# Side-chain swaps in a minibinder against a Listeria Imm6 family immunity protein

The starting design is a helical minibinder of 65 residues, modelled against a largely helical Imm6 family immunity protein from Listeria.

Target sequence: MFNKWETLSCTSKIVYLLSLCDKILPYLKEDANYKFVEEAMDRCWQWIIEKNIDADDLYFYLENLEDTGILTLMQFTNDERKLALWICTANALLFTLYNAYKFQEEVYLPETVEQLNEREMFNEFMDNFSKIYSEPDEMEEILYRNLKDGKLNEMSRHKISKLLNKLT

Starting design: MINEIALKKGEEKYPEYKEAAEEAVAEGEIDPEDYEAALSLPPGQFIQIMRDSPPGAERIRRLRR

Co-folded model of the target and the binder:
């Protein structure tokens, strides 16, 4: 699926990843860190729609001096399913961050953001997504078809969520 | 990719948290028995316990200045 995803616009690439995160994030609603990661995803959605969040404020959710970021959550857990969910949300956040820093025309990117490799990021995302949701292929195809042509310019987070939820 | 980055960053943090915890024990802010129990846990759980401890968190802030 990487070969299809990479042909999407930057906006559609981000929406693809965030929509998949929306599908799986509720699986950990009982986790103490759920609300922080949910907020991170909400602010990524806000950024892609409104472009009104400073990239450094989004970066706070990835890593910060209080050790509350998603990269730190990945260090804390031995639970394979929980780790896979954090990996998915971290990669979606990272890709959003790369685009947010570029949108601001920043010359100097944080090291973690600068290291972004789209193929490795996407493959890591989907490998871990598959640990949480066992049959992603149909969901991915629906996302690709609806995001490819841009005919869904008014495509909203809610509309996409409804499309994906019809599968399960 | 990002999982490897997270693991590397955790390896860099563990000595800082261990040093902070040892200082807190020496000053009577953390019970030595609690510290020894935390040391028996995986490094990530040790870090989480120290971060959530007010004496540990304050000492980490000092180290990072």
């Amino acid at each position: 699926m990487f070969n299809k995803w990479e042909t999407l616009s930057c906006t559609s690439k981000i929406v693809y990843l965030l929509s998949l995160c929306d599908k799986i994030l509720p699986y950990l609603k009982e986790d103490a860190n759920y609300k922080f990661v949910e907020e991170a995803m909400d602010r990524c959605w806000q950024w892609i729609i409104e472009k009104n969040i400073d990239a450094d404020d989004l970066y706070f959710y990835l890593e910060n001096l209080e050790d509350t970021g998603i990269l730190t959550l990945m260090q804390f857990t031995n639970d394979e399913r929980k780790l896979a969910l954090w990996i998915c949300t971290a990669n979606a956040l990272l890709f959003t961050l790369y685009n947010a820093y570029k949108f601001q025309e920043e010359v100097y990117l944080p090291e973690t953001v600068e290291q972004l490799n789209e193929r490795e990021m996407f493959n890591e995302f989907m490998d871990n997504f598959s640990k949480i949701y066992s049959e992603p292929d149909e969901m991915e195809e629906i996302l690709y078809r609806n995001l490819k042509d841009g005919k869904l310019n008014e495509m909203s987070r809610h509309k996409i969520s409804k499309l994906l939820n019809k599968l399960t | 990719m990002i999982n490897e980055i997270a693991l590397k960053k955790g390896e860099e943090k563990y000595p800082e948290y261990k040093e902070a915890a040892e200082e807190a024990v020496a000053e009577g802010e953390i019970d030595p028995e609690d510290y020894e129990a935390a040391l028996s846990l995986p490094p990530g759980q040790f870090i989480q316990i120290m971060r959530d401890s007010p004496p540990g968190a304050e000492r980490i802030r000092r180290l990072r200045r």

Binder helix 1 supplies most of the interface. At its N-terminal end, M1 lies against target L116, N117 and E120, and the backbone of binder residues 1 to 3 hydrogen-bonds to target E124. Binder I2, N3 and A6 cover a mostly nonpolar patch around target L71 and M74. Farther along, binder K9, K13 and Y17 meet an acidic loop containing target E63 and D67. Binder helix 3 rests on target F76, while its R51 and helix 4's R64 also reach the loop.

All structures and effects on binding here come from computer modelling, not from measurement. Each mutant is compared with the parent sequence, meaning the best design up to that point.

## A6F

Binder A6, in helix 1, sits against target L71 and M74 and makes a backbone hydrogen bond to Q75. With phenylalanine here, the mutant is expected to be a much weaker binder. It has no reliable pose, probably because the ring needs more room than this close approach allows.

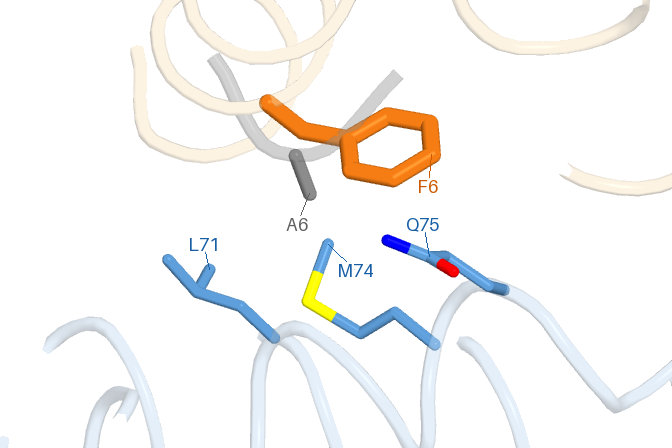
Binder A6F beside target L71, M74 and Q75, with the old side chain in gray, the new one in orange and target residues in blue. Only one of the repeated predictions is pictured each time, with dashes for its possible hydrogen bonds; the text counts only contacts that most of the models share.

## I5V

The I5V swap takes a methylene group from the helix 1 side chain that touches target T112. A much weaker binder is expected, and the model cannot place it with confidence. Valine may fall short of T112, and it favors helices somewhat less than isoleucine, though the size of the effect is hard to explain.

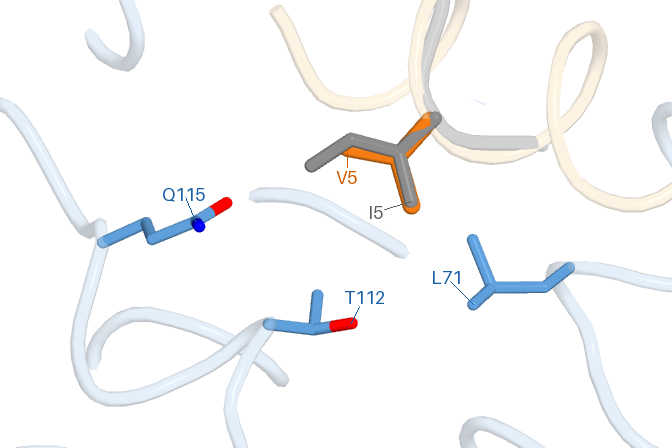
Binder I5V with target L71, T112 and Q115.

## Y17E+Q45Y

Binder Y17, in helix 1, lies against target D67 and hydrogen-bonds to it, while Q45 in helix 3 only grazes target F76 and N78. The double mutant is expected to be a weaker binder, and its placement is uncertain. Glutamate could be repelled by D67, but the tyrosine at position 45 may also contribute.

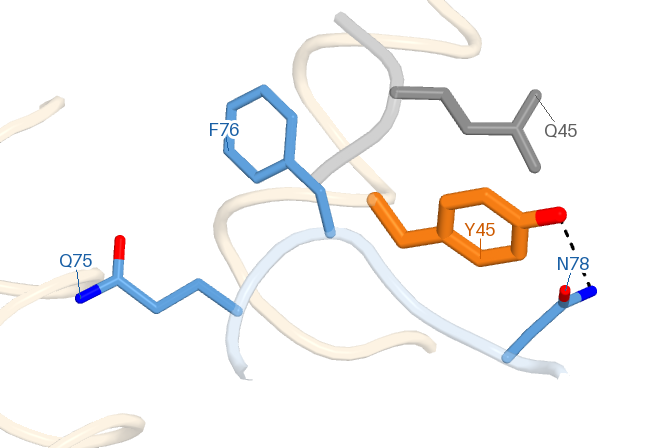
Binder Q45Y with target Q75, F76 and N78.

## Q45R

Here binder Q45, with its light touch on target F76 and N78, becomes arginine. This mutant is expected to bind more weakly, and no dependable pose emerges. The glutamine's slight contacts do not explain the loss.

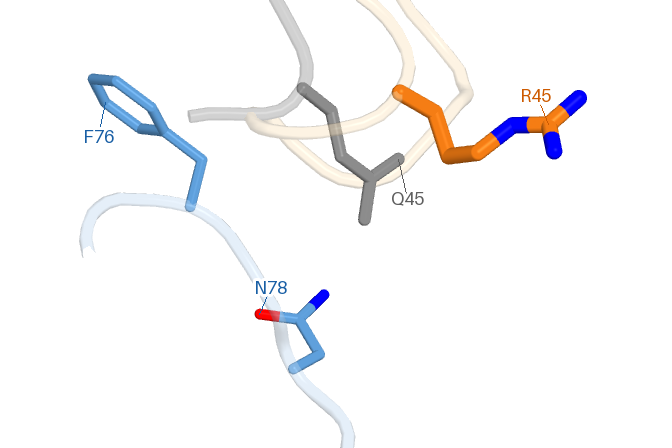
Binder Q45R near target F76 and N78.

## K9Q+Q48V

Binder K9 forms a salt bridge with target E63 and lies along L71, and binder Q48 rests on target F76. Swapping both gives what is expected to be a far weaker binder, with its position unresolved. Glutamine cannot keep the charge pair, and valine is shorter than the glutamine it replaces and less suited to a helix. Either could matter.

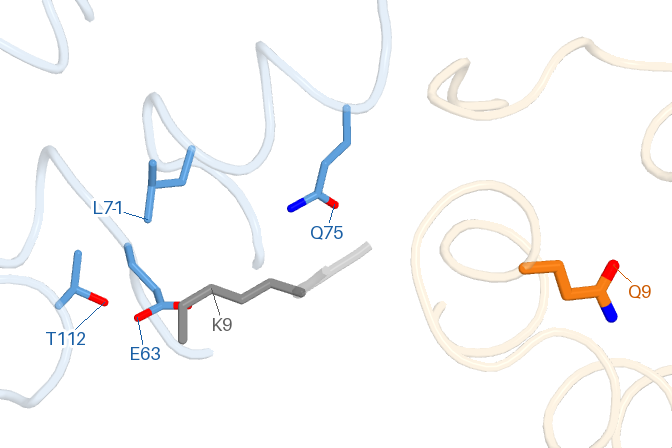
Binder K9Q, laid onto the parent's pose, with target E63, L71, Q75 and T112.

## R61N

Binder R61, in helix 4, just brushes target E66. The asparagine mutant is expected to be a weaker binder and is not docked convincingly. Even with little direct contact, the arginine's charge may help attract the acidic loop.

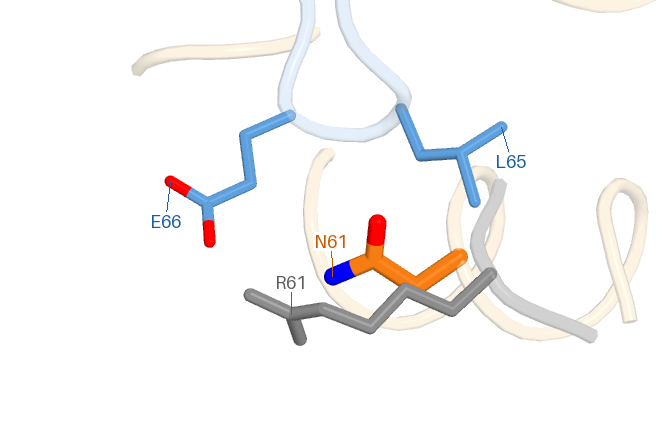
Binder R61N near target L65 and E66.

## K13L

Binder K13, in helix 1, forms a salt bridge with target D67 and a hydrogen bond to T72. With leucine in its place, the mutant is expected to be a stronger binder. L13 only skims those residues, so new contacts do not account for the gain. Leucine may steady the helix, and the salt bridge may be dispensable because binder Y17, R51 and R64 also engage D67. K13L joins the parent sequence.

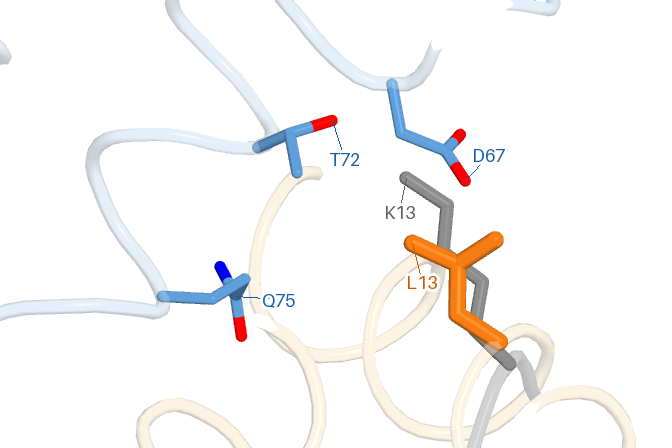
Binder K13L with target D67, T72 and Q75.

## I2N+R51L

Binder I2 nestles among target L71, A90, N91 and L94. Binder R51 hydrogen-bonds to the backbone of target D67 and leans on D67 and F76. The expectation for this pair of swaps is a much weaker binder, for which the model settles on no clear arrangement. Asparagine puts a polar group in a largely nonpolar site, and leucine has no side-chain hydrogen-bond donor. Their effects cannot be separated.

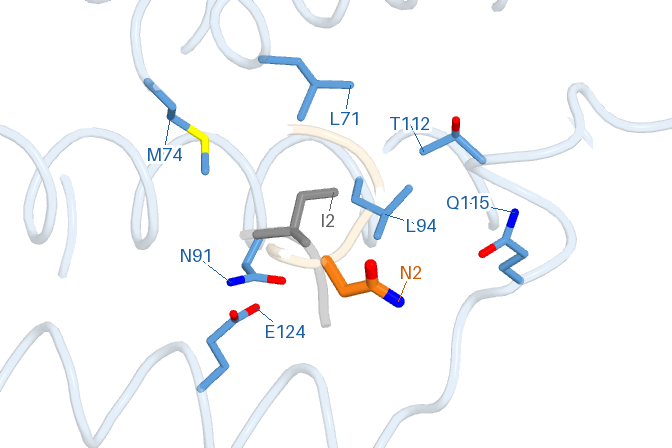
Binder I2N, laid onto the parent's pose, with target L71, M74, N91, L94, T112, Q115 and E124.

## R51K

This swap keeps the positive charge at binder position 51, where arginine contacts target F76 and the D67 backbone. The mutant is expected to be a weaker binder, so the parent sequence keeps R51. Lysine still touches D67 and F76, and it hydrogen-bonds to the backbone of both E66 and D67. Nothing in these contacts explains the drop.

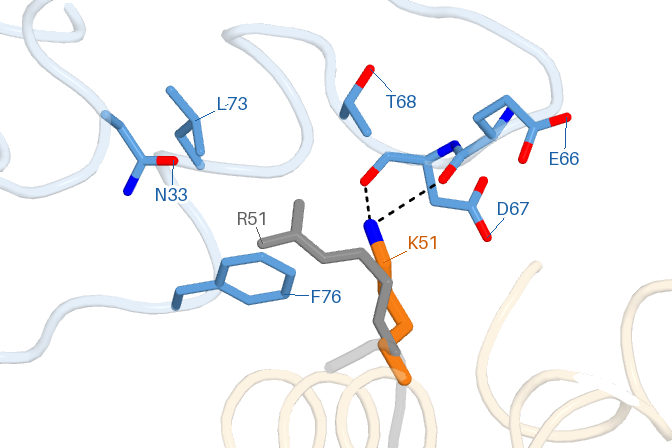
Binder R51K with target N33, E66, D67, T68, L73 and F76.

## L13H+Y17R

Binder L13 lightly touches target D67 and T72, and Y17, a turn away, hydrogen-bonds to D67. Histidine and arginine at these positions are expected to make a far weaker binder. The model offers no trustworthy pose. Arginine might seem a good partner for aspartate, but it could crowd the binder's nearby R51 and R64, and histidine may give up whatever leucine provides.

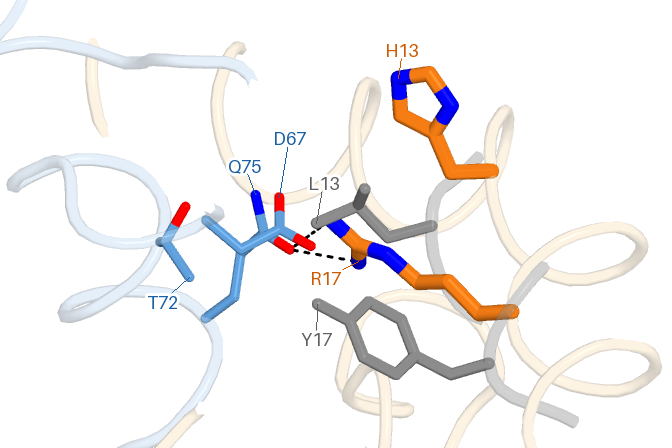
Binder L13H and Y17R with target D67, T72 and Q75.

## A57V+R64K

Both swaps fall in binder helix 4. A57 has no lasting contact with the target, whereas R64 forms a salt bridge with target D67 and hydrogen-bonds to the L65 backbone. A much weaker binder is expected, with no well-defined placement. Lysine may be unable to bridge both partners as arginine's broad guanidinium group does, or valine may disturb the binder's own packing.

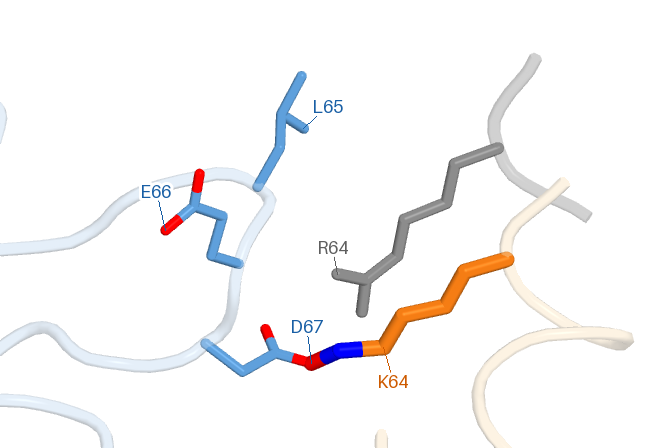
Binder R64K with target L65, E66 and D67.

## M1S+G10V

Binder M1 lies on target L116, N117 and E120, with a backbone hydrogen bond to E124. G10, in helix 1, makes only glancing contact with target Q75. Together the swaps are expected to give a stronger binder, and both enter the parent sequence.

S1 hydrogen-bonds to target E124 and makes a backbone hydrogen bond to E120. V10 now presses against target Q75, as do binder A6 and L7. In exchange, A6 loses its hydrogen bond to Q75, binder K9 leaves target L71, and binder I47 leaves target F76. Serine may suit the acidic surface, and valine may fill a gap left by glycine, but neither is tested alone.

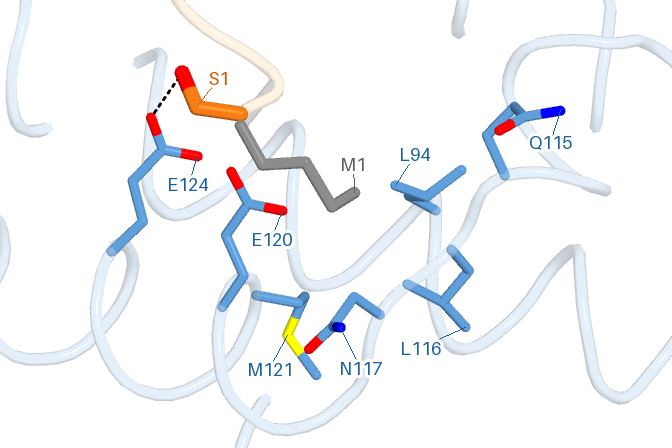
Binder M1S with target L94, Q115, L116, N117, E120, M121 and E124.

## A6F with S1, V10 and L13

In the current parent sequence, binder A6 is enclosed by target L71, M74 and Q75. The phenylalanine mutant is again expected to be a much weaker binder and cannot be positioned reliably. Seeing this in both backgrounds supports the idea that the site is too tight for a ring.

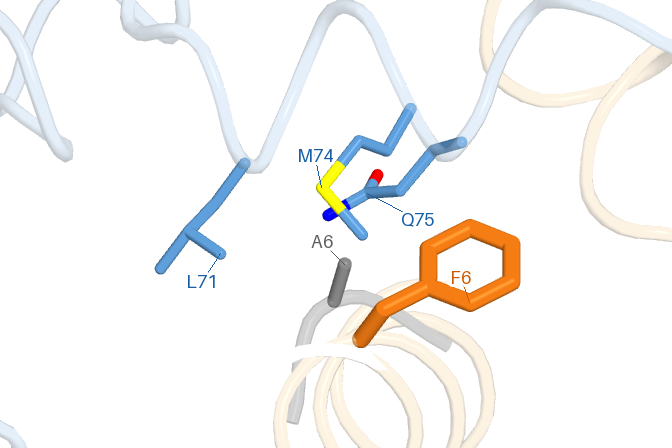
Binder A6F with target L71, M74 and Q75.

## R51K with S1, V10 and L13

Binder R51 still touches target D67 and F76 and hydrogen-bonds to the D67 backbone. This time the lysine mutant is expected to be a stronger binder, and R51K is carried forward.

K51 hydrogen-bonds to the backbone of target E66 and D67, as it does in the earlier mutant. Here it no longer touches F76, and binder K9 regains target L71. The two R51K mutants differ only by M1S+G10V, so those swaps may seat the binder in a way that suits lysine. The shared hydrogen bonds cannot explain the reversal.

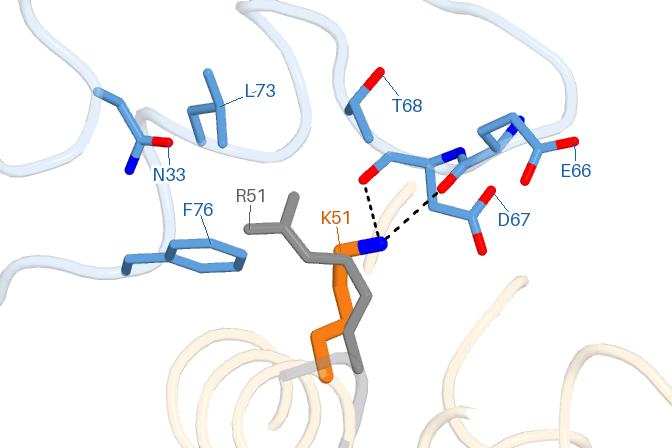
Binder R51K with target N33, E66, D67, T68, L73 and F76.

## S1D+I2Q

Binder S1 hydrogen-bonds to target E120 and E124, and I2 fits against target L71, A90 and N91. This mutant is expected to be a far weaker binder, and its pose is uncertain. Aspartate brings a negative charge toward the glutamates, while glutamine, like asparagine earlier, makes position 2 polar. Either swap could be responsible.

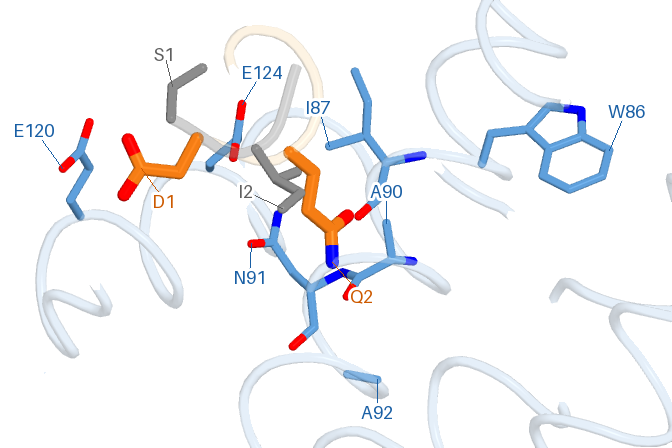
Binder S1D and I2Q, laid onto the parent's pose, with target W86, I87, A90, N91, A92, E120 and E124.

## G44M

Binder G44, in helix 3, lies at the edge of contact with target Q75 and F76. Methionine here is expected to yield a much weaker binder. M44 does lie against both residues, so more contact is not enough. Its bulk may interfere with how the rest of the binder sits.

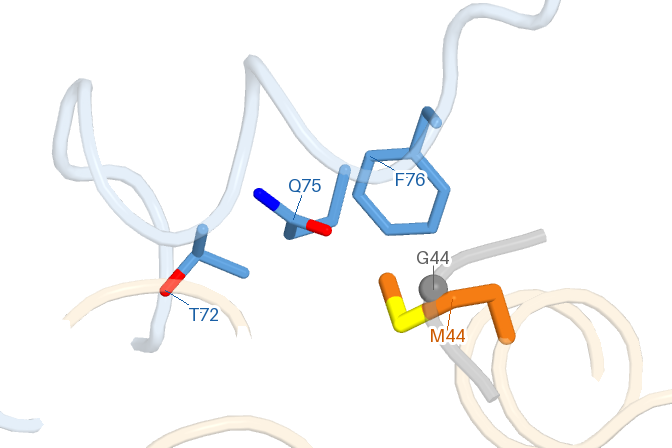
Binder G44M with target T72, Q75 and F76.

## K9L+Y17R

Binder K9 pairs with target E63 and touches L71, and binder Y17 hydrogen-bonds to target D67. With both replaced, a much weaker binder is expected, and the model finds no convincing fit. Leucine cannot form the salt bridge, and arginine lacks the tyrosine's ring. Both changes disturb contacts with the acidic loop, but their shares of the loss are unknown.

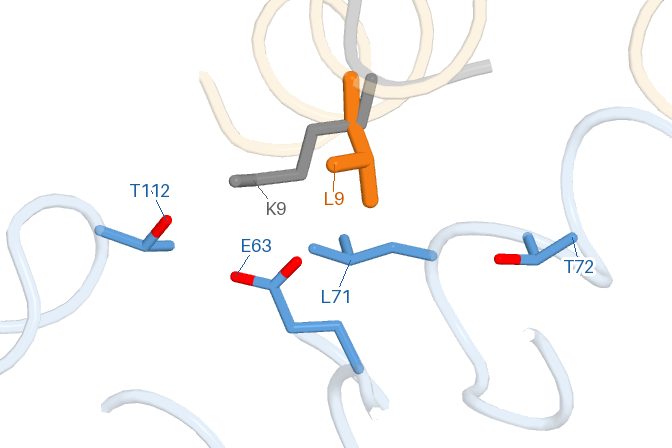
Binder K9L with target E63, L71, T72 and T112.

## The resulting design

The best design carries M1S+G10V+K13L+R51K. It is expected to be a much stronger binder than the starting design, and its interface is modelled with confidence.

Final design: SINEIALKKVEELYPEYKEAAEEAVAEGEIDPEDYEAALSLPPGQFIQIMKDSPPGAERIRRLRR

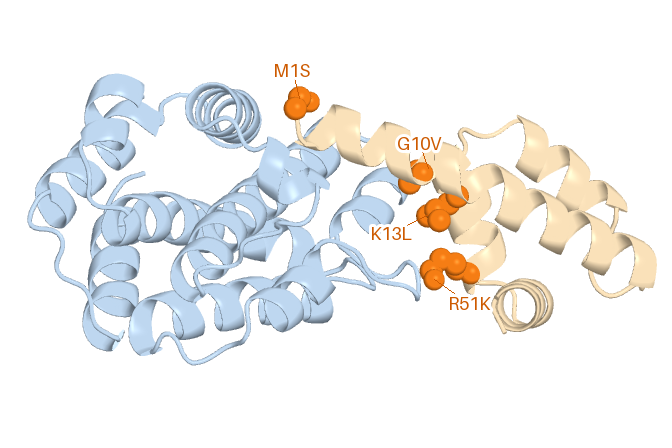
The final complex, with the target in pale blue, the binder in pale orange and the side chains that differ from the start as orange spheres.

## What the target wants from a binder

The predictions favor a helix fitted closely to the surface around target L71, M74 and Q75. Binder position 5 does better with isoleucine than valine, and position 6 with alanine than phenylalanine. Nonpolar I2 appears worth keeping, although its polar replacements are tested only alongside other swaps. Serine at position 1 and valine at position 10 are favored as a pair, meeting target E120, E124 and Q75.

At the target's acidic loop, the favored design keeps positive K9 against E63, with Y17 and R64 against D67. The evidence for these binder residues also comes from double mutants. Position 51 donates hydrogen bonds to the loop's backbone, with lysine preferred over arginine only once M1S+G10V is present. Not every salt bridge is needed, since position 13 does better with leucine than lysine.

Near target F76, the favored binder retains G44, Q45 and Q48. The predictions argue against bulk at positions 6 and 44, arginine at 45 and asparagine in place of R61. More tentatively, they discourage acidic side chains facing the target's own acidic residues.